Editing a nanobody against a fungal MIT domain-containing protein

Our target is an MIT domain-containing protein from Xylariaceae, or possibly one domain of it: MPLSSKATLSMALAKARTAVQLDQAKYHDGARRYYDEVVVLLERVIARASKENDIKKLQTIQQSYKDRIQEIDELLAKA

The binder we start from is this nanobody: QVQLVESGGGSVQAGGSLRLSCAASGNASSLYRMGWFRQGPGKEREGVASIRIIIGLTYYTDSVKGRFTISQDNAKNTIYLQMNSLKPEDTAMYFCAGDETDIYGGLLRPGGLYWGRGTQVTVSS

The two are predicted to dock like this:
């Protein structure tokens, strides 16, 4: 059985907390992997959402993690 | 445009605590980072703490690590600075700042920032 939207969101938030902890410690490869999982889980929640305001809020949150993934990729390319 | 309004300043004895707030209004969603600067008597303005909005990455100047905590409430477009174990050296005008640029981590740099008017923090011996 697939996870509910609430359970999927809860998992995404837990992974986001881990990603930020790794990012804060400058373990960028690990952080990037967790951020990517957050993006994927949020896409599933967005796909099931019916209210336009909820979709917009989720997309804004998801975009912030996508932006950080891009920043990490740029950091690693310059290293 | 973005407007920043600080609150929570005041006078306290050494060892005390204060919590500053900074509410962002206008096009607040354009900010990638927010933070705090301070300017003590006869000193240059210095960065204190910063936070990457939504994600929550934080940075602190060395003299406040372990004593100050920056946090955010994105529903209210507000950041906070919890200041514990205050010292007379922390006496300063504290300014909230906002940054629309997409830069790598660290404290905010002066230049191109939105600024609040400041709130005074005074720590007596």
């Amino acid at each position: 059985m697939p996870l509910s939207s609430k359970a999927t969101l809860s998992m995404a938030l837990a992974k986001a907390r881990t990603a930020v902890q790794l990012d804060q410690a400058k373990y960028h490869d690990g952080a990037r992997r967790y951020y990517d999982e957050v993006v994927v889980l949020l896409e599933r929640v967005i796909a099931r959402a019916s209210k336009e305001n909820d979709i917009k809020k989720l997309q804004t949150i998801q975009q912030s993690y996508k932006d950080r993934i891009q920043e990490i990729d740029e950091l690693l390319a310059k290293a | 445009q973005v407007q920043l309004v600080e609150s929570g300043g005041g006078s306290v004895q050494a060892g005390g605590s204060l919590r500053l707030s900074c509410a962002a209004s206008g096009n607040a969603s354009s900010l990638y980072r927010m933070g705090w600067f301070r300017q003590g008597p006869g000193k240059e303005r210095e960065g204190v703490a910063s936070i990457r909005i939504i994600i929550g990455l934080t940075y602190y100047t060395d003299s406040v690590k372990g004593r100050f905590t920056i946090s955010q409430d994105n529903a209210k477009n507000t950041i906070y600075l919890q200041m514990n174990s205050l010292k007379p050296e922390d006496t300063a005008m504290y300014f909230c700042a906002g940054d629309e640029t997409d830069i790598y981590g660290g404290l905010l740099r002066p230049g191109g920032l939105y600024w609040g008017r400041g709130t005074q923090v005074t720590v007596s011996s």

Every structure and binding outcome here comes from prediction, and none has been measured.

We begin with Y32F, numbering residues straight along each chain. The binder's Tyr32, in the CDR1 loop, only grazes the target's Asp67. With this edit included, the binder is predicted to stay close to the reference, our name for the best design so far. Phe32 makes no lasting contact, so the lost hydroxyl probably contributes little. We keep the starting design.

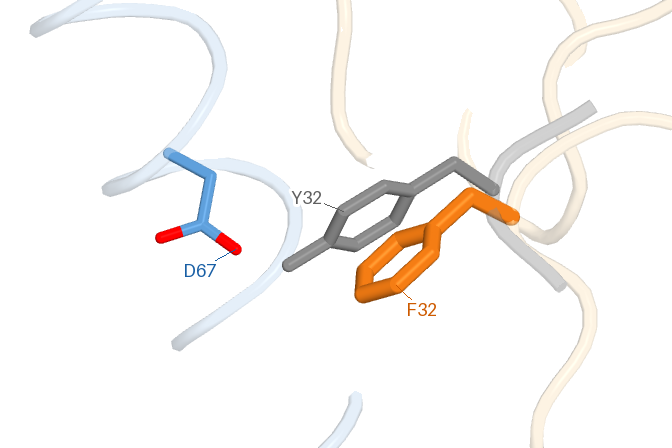
Y32F is shown beside target Asp67, with the old side chain in gray, the new one in orange and the target in blue. Dashes in these pictures mark polar contacts in a single prediction; the description keeps to bonds found in a majority of the models.

Round two is Y104R, in CDR3, where the binder's Tyr104 rests against the target's Glu71 and Leu75. The modeled complex suggests that this edit tightens binding. Arg104 still lies against Glu71 but gives up Leu75. A positive side chain may suit this acidic neighborhood better than an aromatic ring, although no salt bridge appears in this model. The Y104R design becomes the reference.

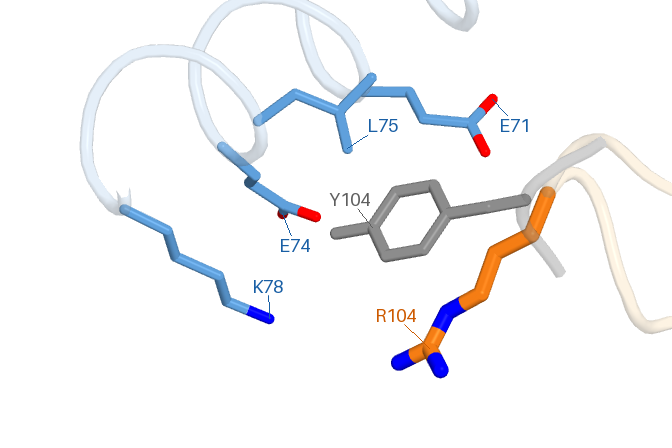
Y104R is shown with target Glu71, Glu74, Leu75 and Lys78.

Next comes L113A, which shortens a CDR3 leucine that has no regular contact with the target. Introducing it leaves the predicted affinity about where it is. Ala113 makes no contact either, and although the binder's Tyr32 picks up a hydrogen bond to the target's Glu71, no clear benefit follows. The leucine seems to matter little to the interface, and the reference stands.

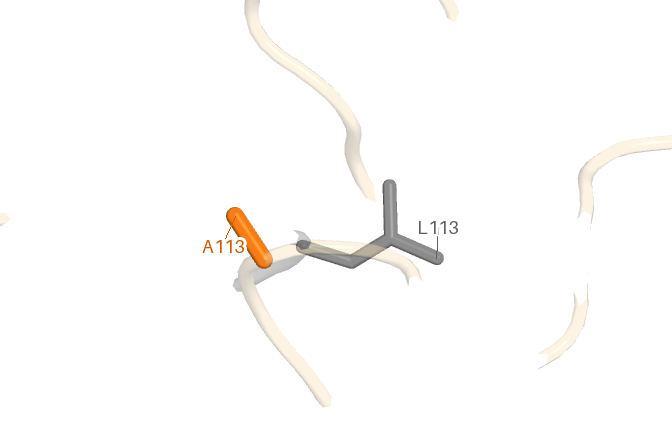
L113A is shown, with no target residue near enough to draw.

Round four takes us to CDR2 with L57Y. The binder's Leu57 nestles against Asp23, Gln24 and Arg68 on the target's helices. As long as tyrosine sits here, the binder is expected to fall far short of the reference. The variant cannot be placed on the target with confidence, so we have no new contacts to read. Even polar and charged residues have carbon stretches that a leucine can lie against, and a larger, rigid ring may not fit among them. We keep Leu57.

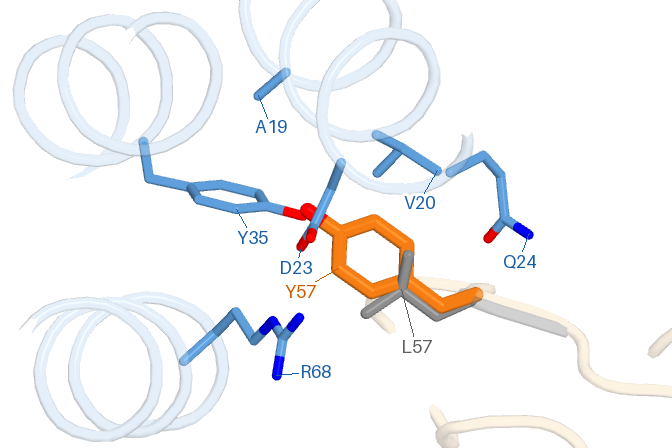
L57Y is laid onto the earlier design's pose, among target Ala19, Val20, Asp23, Gln24, Tyr35 and Arg68.

In the same loop we have I54T. The binder's Ile54 sits against the target's Ile61 and Ser64. The model suggests that this edit loosens binding a great deal, and it offers no reliable position for the variant. Threonine branches as isoleucine does, but it is shorter and carries a hydroxyl, so the likely cost is the hydrophobic contact with Ile61. Ile54 stays.

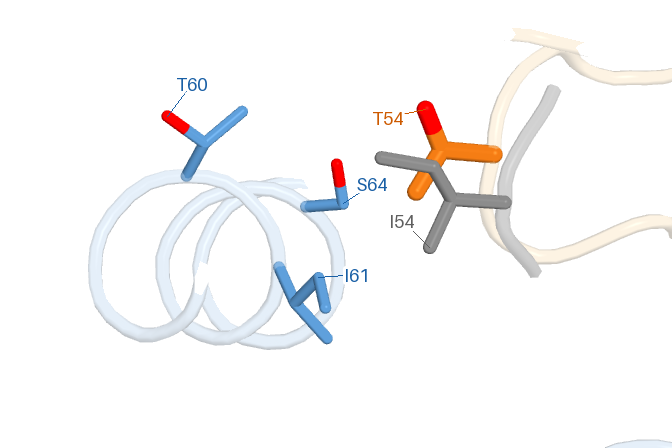
I54T is shown with target Thr60, Ile61 and Ser64.

Round six is G105V. In CDR3, the backbone of Gly105 makes a hydrogen bond to the target's Glu71. Introducing valine lowers the predicted affinity. The hydrogen bond is gone, and Val105 merely brushes the target's Arg68. Glycine allows backbone angles that a branched residue resists, and the loop may need that freedom to reach Glu71. We hold on to the glycine.

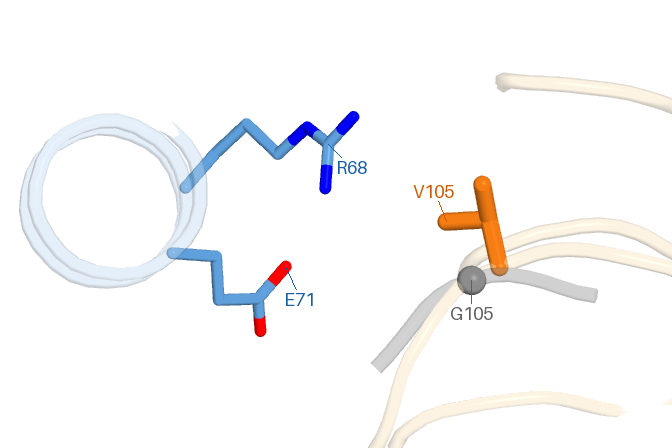
G105V is shown with target Arg68 and Glu71.

With L57G we return to the binder leucine that lies against the target's Asp23, Gln24 and Arg68. With glycine in its place, the binder is predicted to underperform the reference by a wide margin. No trustworthy bound arrangement emerges. Taken with the tyrosine result, this suggests a site that needs filling but is particular about size and shape. Leucine remains.

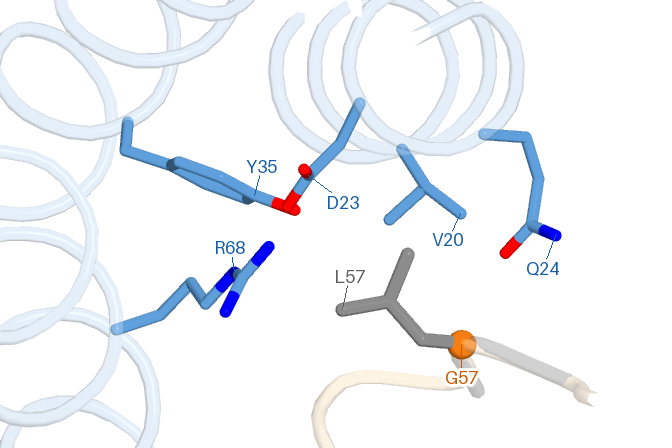
L57G is laid onto the earlier design's pose, with target Val20, Asp23, Gln24, Tyr35 and Arg68.

Round eight is R33A, at a CDR1 arginine that has no lasting contact with the target. The modeling points to much looser binding, and it leaves the variant's placement uncertain. Direct contacts do not explain this. Arg33 might support the binding loops, or its charge might help near an acidic surface, but both ideas are guesses. We keep it.

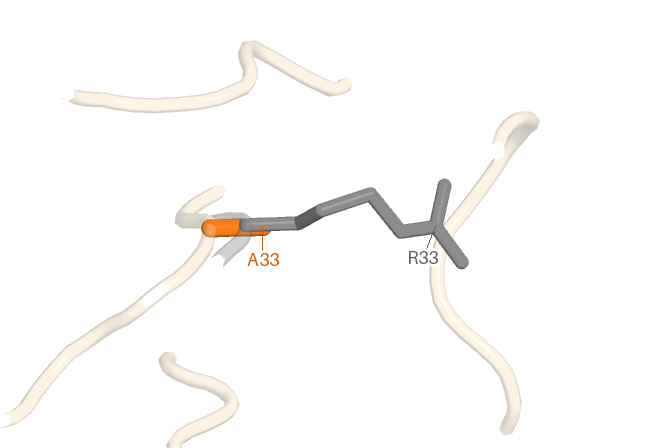
R33A is shown, with no target residue within drawing distance.

Now consider I103P, in CDR3, where Ile103 only skims the target's Asp67 and Glu71. Introducing proline raises the computed affinity. Pro103 itself makes no regular contact, and the gains turn up elsewhere. The binder's Arg104 now forms salt bridges with the target's Glu71 and Glu74, and the binder's Thr58 adds a hydrogen bond to the target's Gln24. Proline restricts the backbone, so it plausibly holds the loop in a shape that seats the whole binder better. The reference now carries I103P/Y104R.

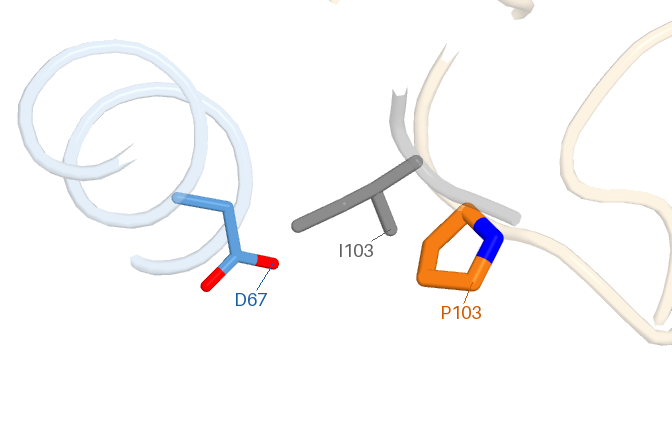
I103P is shown beside target Asp67.

Round ten, R104Y, restores the original tyrosine next to that proline. It replaces an arginine that leans on the target's Glu71 and pairs its charge with both Glu71 and Glu74. As long as this edit is included, predicted binding is far weaker than that of the reference. Tyr104 hydrogen-bonds to the target's Asp67 and lies against Asp67 and Glu71, so having contacts is evidently not enough. Losing the salt bridges may contribute, but tyrosine also trails an arginine without them in round two, which suggests that the bulky ring suits this spot poorly. The reference keeps Arg104.

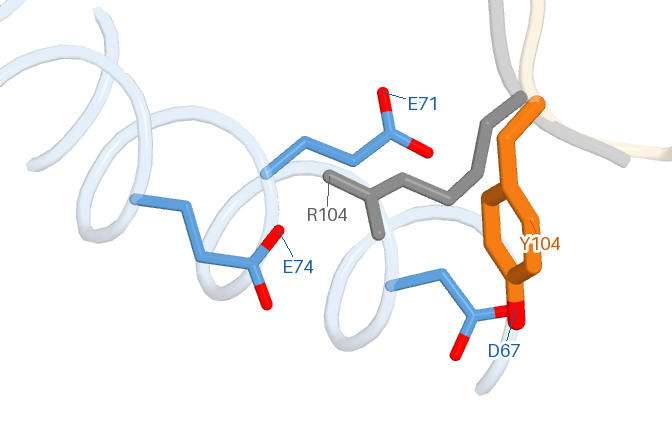
R104Y is shown with target Asp67, Glu71 and Glu74.

Back in CDR2, the next edit is T58Q. The binder's Thr58 hydrogen-bonds to the target's Gln24 through both its backbone and its side chain. The modeled complex suggests essentially no change in binding. Gln58 retains only the backbone bond, so the bond from threonine's hydroxyl appears dispensable. The edit is not carried forward.

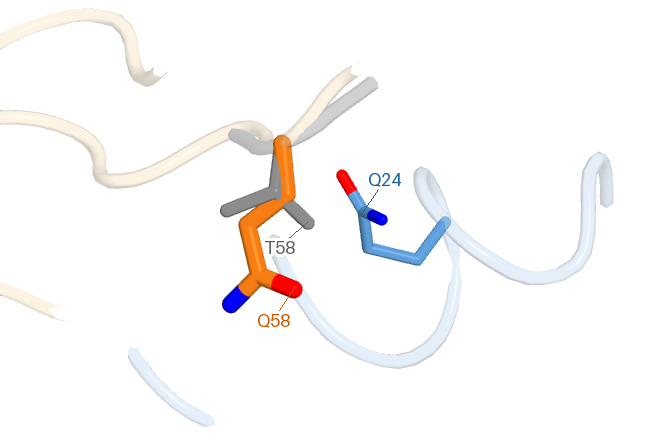
T58Q is shown beside target Gln24.

Round twelve is I55E. The binder's Ile55, also in CDR2, is tucked against the target's Ser64, Tyr65 and Arg68. Introducing glutamate sharply lowers the predicted affinity. The binder settles in a different pose, where Glu55 makes a backbone hydrogen bond to the target's Arg17 and a hydrogen bond to its Tyr65. You might expect Arg68 to welcome a negative charge, but stripping water from a carboxylate is costly, and the original site probably prefers a snug nonpolar group. We keep Ile55.

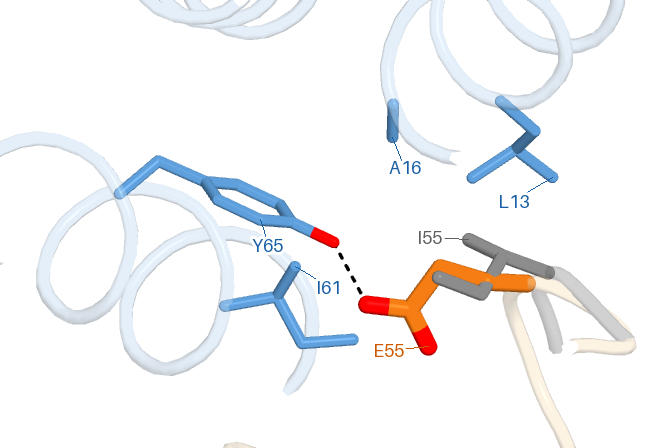
I55E is shown with the old binder laid onto the variant's pose, near target Leu13, Ala16, Ile61 and Tyr65.

At the same position, I55F puts an aromatic ring where isoleucine meets the target's Ser64, Tyr65 and Arg68. With this edit, the binder is expected to bind far more weakly than the reference. The model finds no convincing way to seat it. Since phenylalanine is nonpolar too, hydrophobicity alone seems insufficient, and the site probably needs isoleucine's compact, branched shape as well. The reference is unchanged.

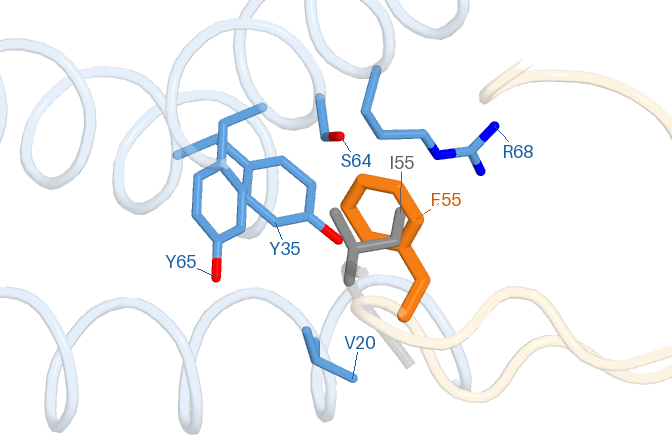
I55F is shown with target Val20, Tyr35, Ser64, Tyr65 and Arg68.

Round fourteen is T58Y, again replacing the threonine whose backbone and side chain bond to the target's Gln24. The model suggests that binding stays about the same. Tyr58 preserves the backbone bond and rests against Gln24, while the binder's Ile55 gains contact with the target's Tyr35. Threonine, glutamine and tyrosine fare alike here, probably because the bond they share does not depend on the side chain. We stay with Thr58.

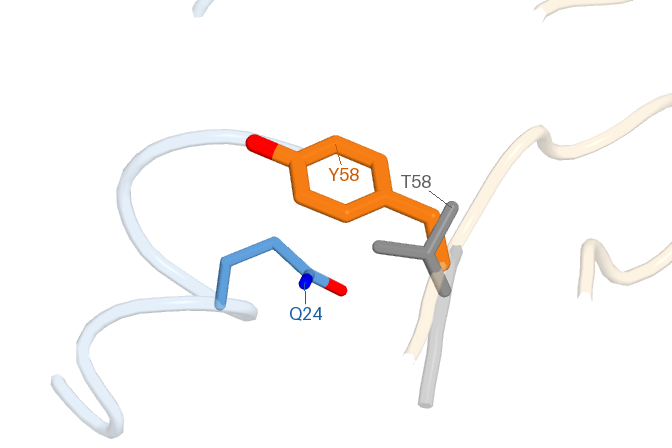
T58Y is shown beside target Gln24.

Next is R104P, at the CDR3 arginine that lies against the target's Glu71 and forms salt bridges with Glu71 and Glu74. Introducing this proline raises the predicted affinity. Pro104 still sits against Glu71, but the salt bridges are gone, so the contacts alone do not account for the gain. Adjacent prolines may stiffen the loop in a shape suited to binding, and that could be worth more than exposed charge pairs made by a long, flexible side chain. Tyrosine would offer neither the stiffness nor the charge. The reference now has proline at both 103 and 104.

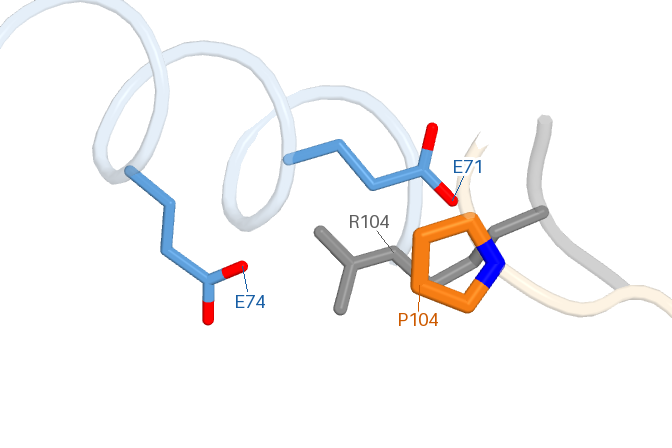
R104P is shown with target Glu71 and Glu74.

Round sixteen is Y32L. In the current reference, Tyr32 of CDR1 makes only glancing contact with the target's Thr60. With leucine included, the binder is predicted to track the reference closely. Leu32 has no lasting contact, just like phenylalanine earlier, which fits a position on the fringe of the interface. We leave Tyr32 in place.

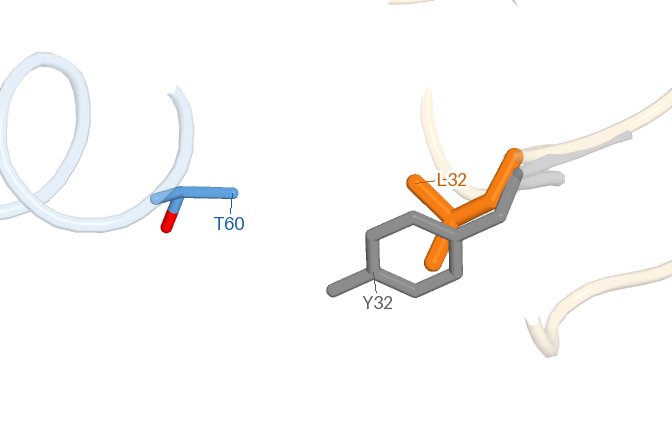
Y32L is shown beside target Thr60.

The best design overall is therefore the one from round fifteen. It differs from the start by I103P/Y104P, it is predicted to bind far better, and its interface is modeled with confidence.

Here is its sequence: QVQLVESGGGSVQAGGSLRLSCAASGNASSLYRMGWFRQGPGKEREGVASIRIIIGLTYYTDSVKGRFTISQDNAKNTIYLQMNSLKPEDTAMYFCAGDETDPPGGLLRPGGLYWGRGTQVTVSS

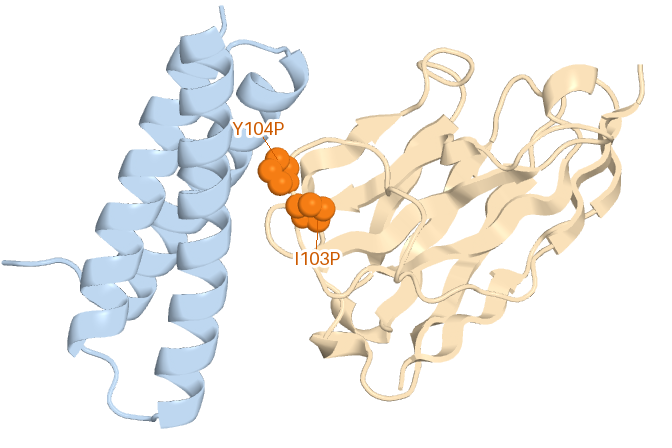
The whole final complex is shown with the target in pale blue, the binder in pale orange and the side chains changed by I103P/Y104P as orange spheres.

So what does this target want from a binder? The predictions favor medium-sized aliphatic side chains in CDR2, fitted against the target's helices. The binder's Ile54 meets target Ile61 and Ser64, its Ile55 meets target Ser64, Tyr65 and Arg68, and its Leu57 meets target Asp23, Gln24 and Arg68. Next to them, binder position 58 holds target Gln24 through its backbone and accepts each side chain tried. The binder's Arg52 forms a salt bridge with target Glu71 while sitting near the like charge of target Arg68, and the binder's Asp102 similarly lies near target Asp67. Neither binder residue has been edited, so their net worth is unknown.

In CDR3, the predictions favor proline at 103, proline at 104 against target Glu71, and glycine at 105, which suggests that loop shape counts for more here than added salt bridges. They argue against threonine at 54, glutamate or an aromatic ring at 55, a ring or a missing side chain at 57, tyrosine at 104 and valine at 105. And while binder positions 32 and 113 tolerate the edits tried, the predictions favor keeping the binder's Arg33, even though it makes no lasting contact with the target.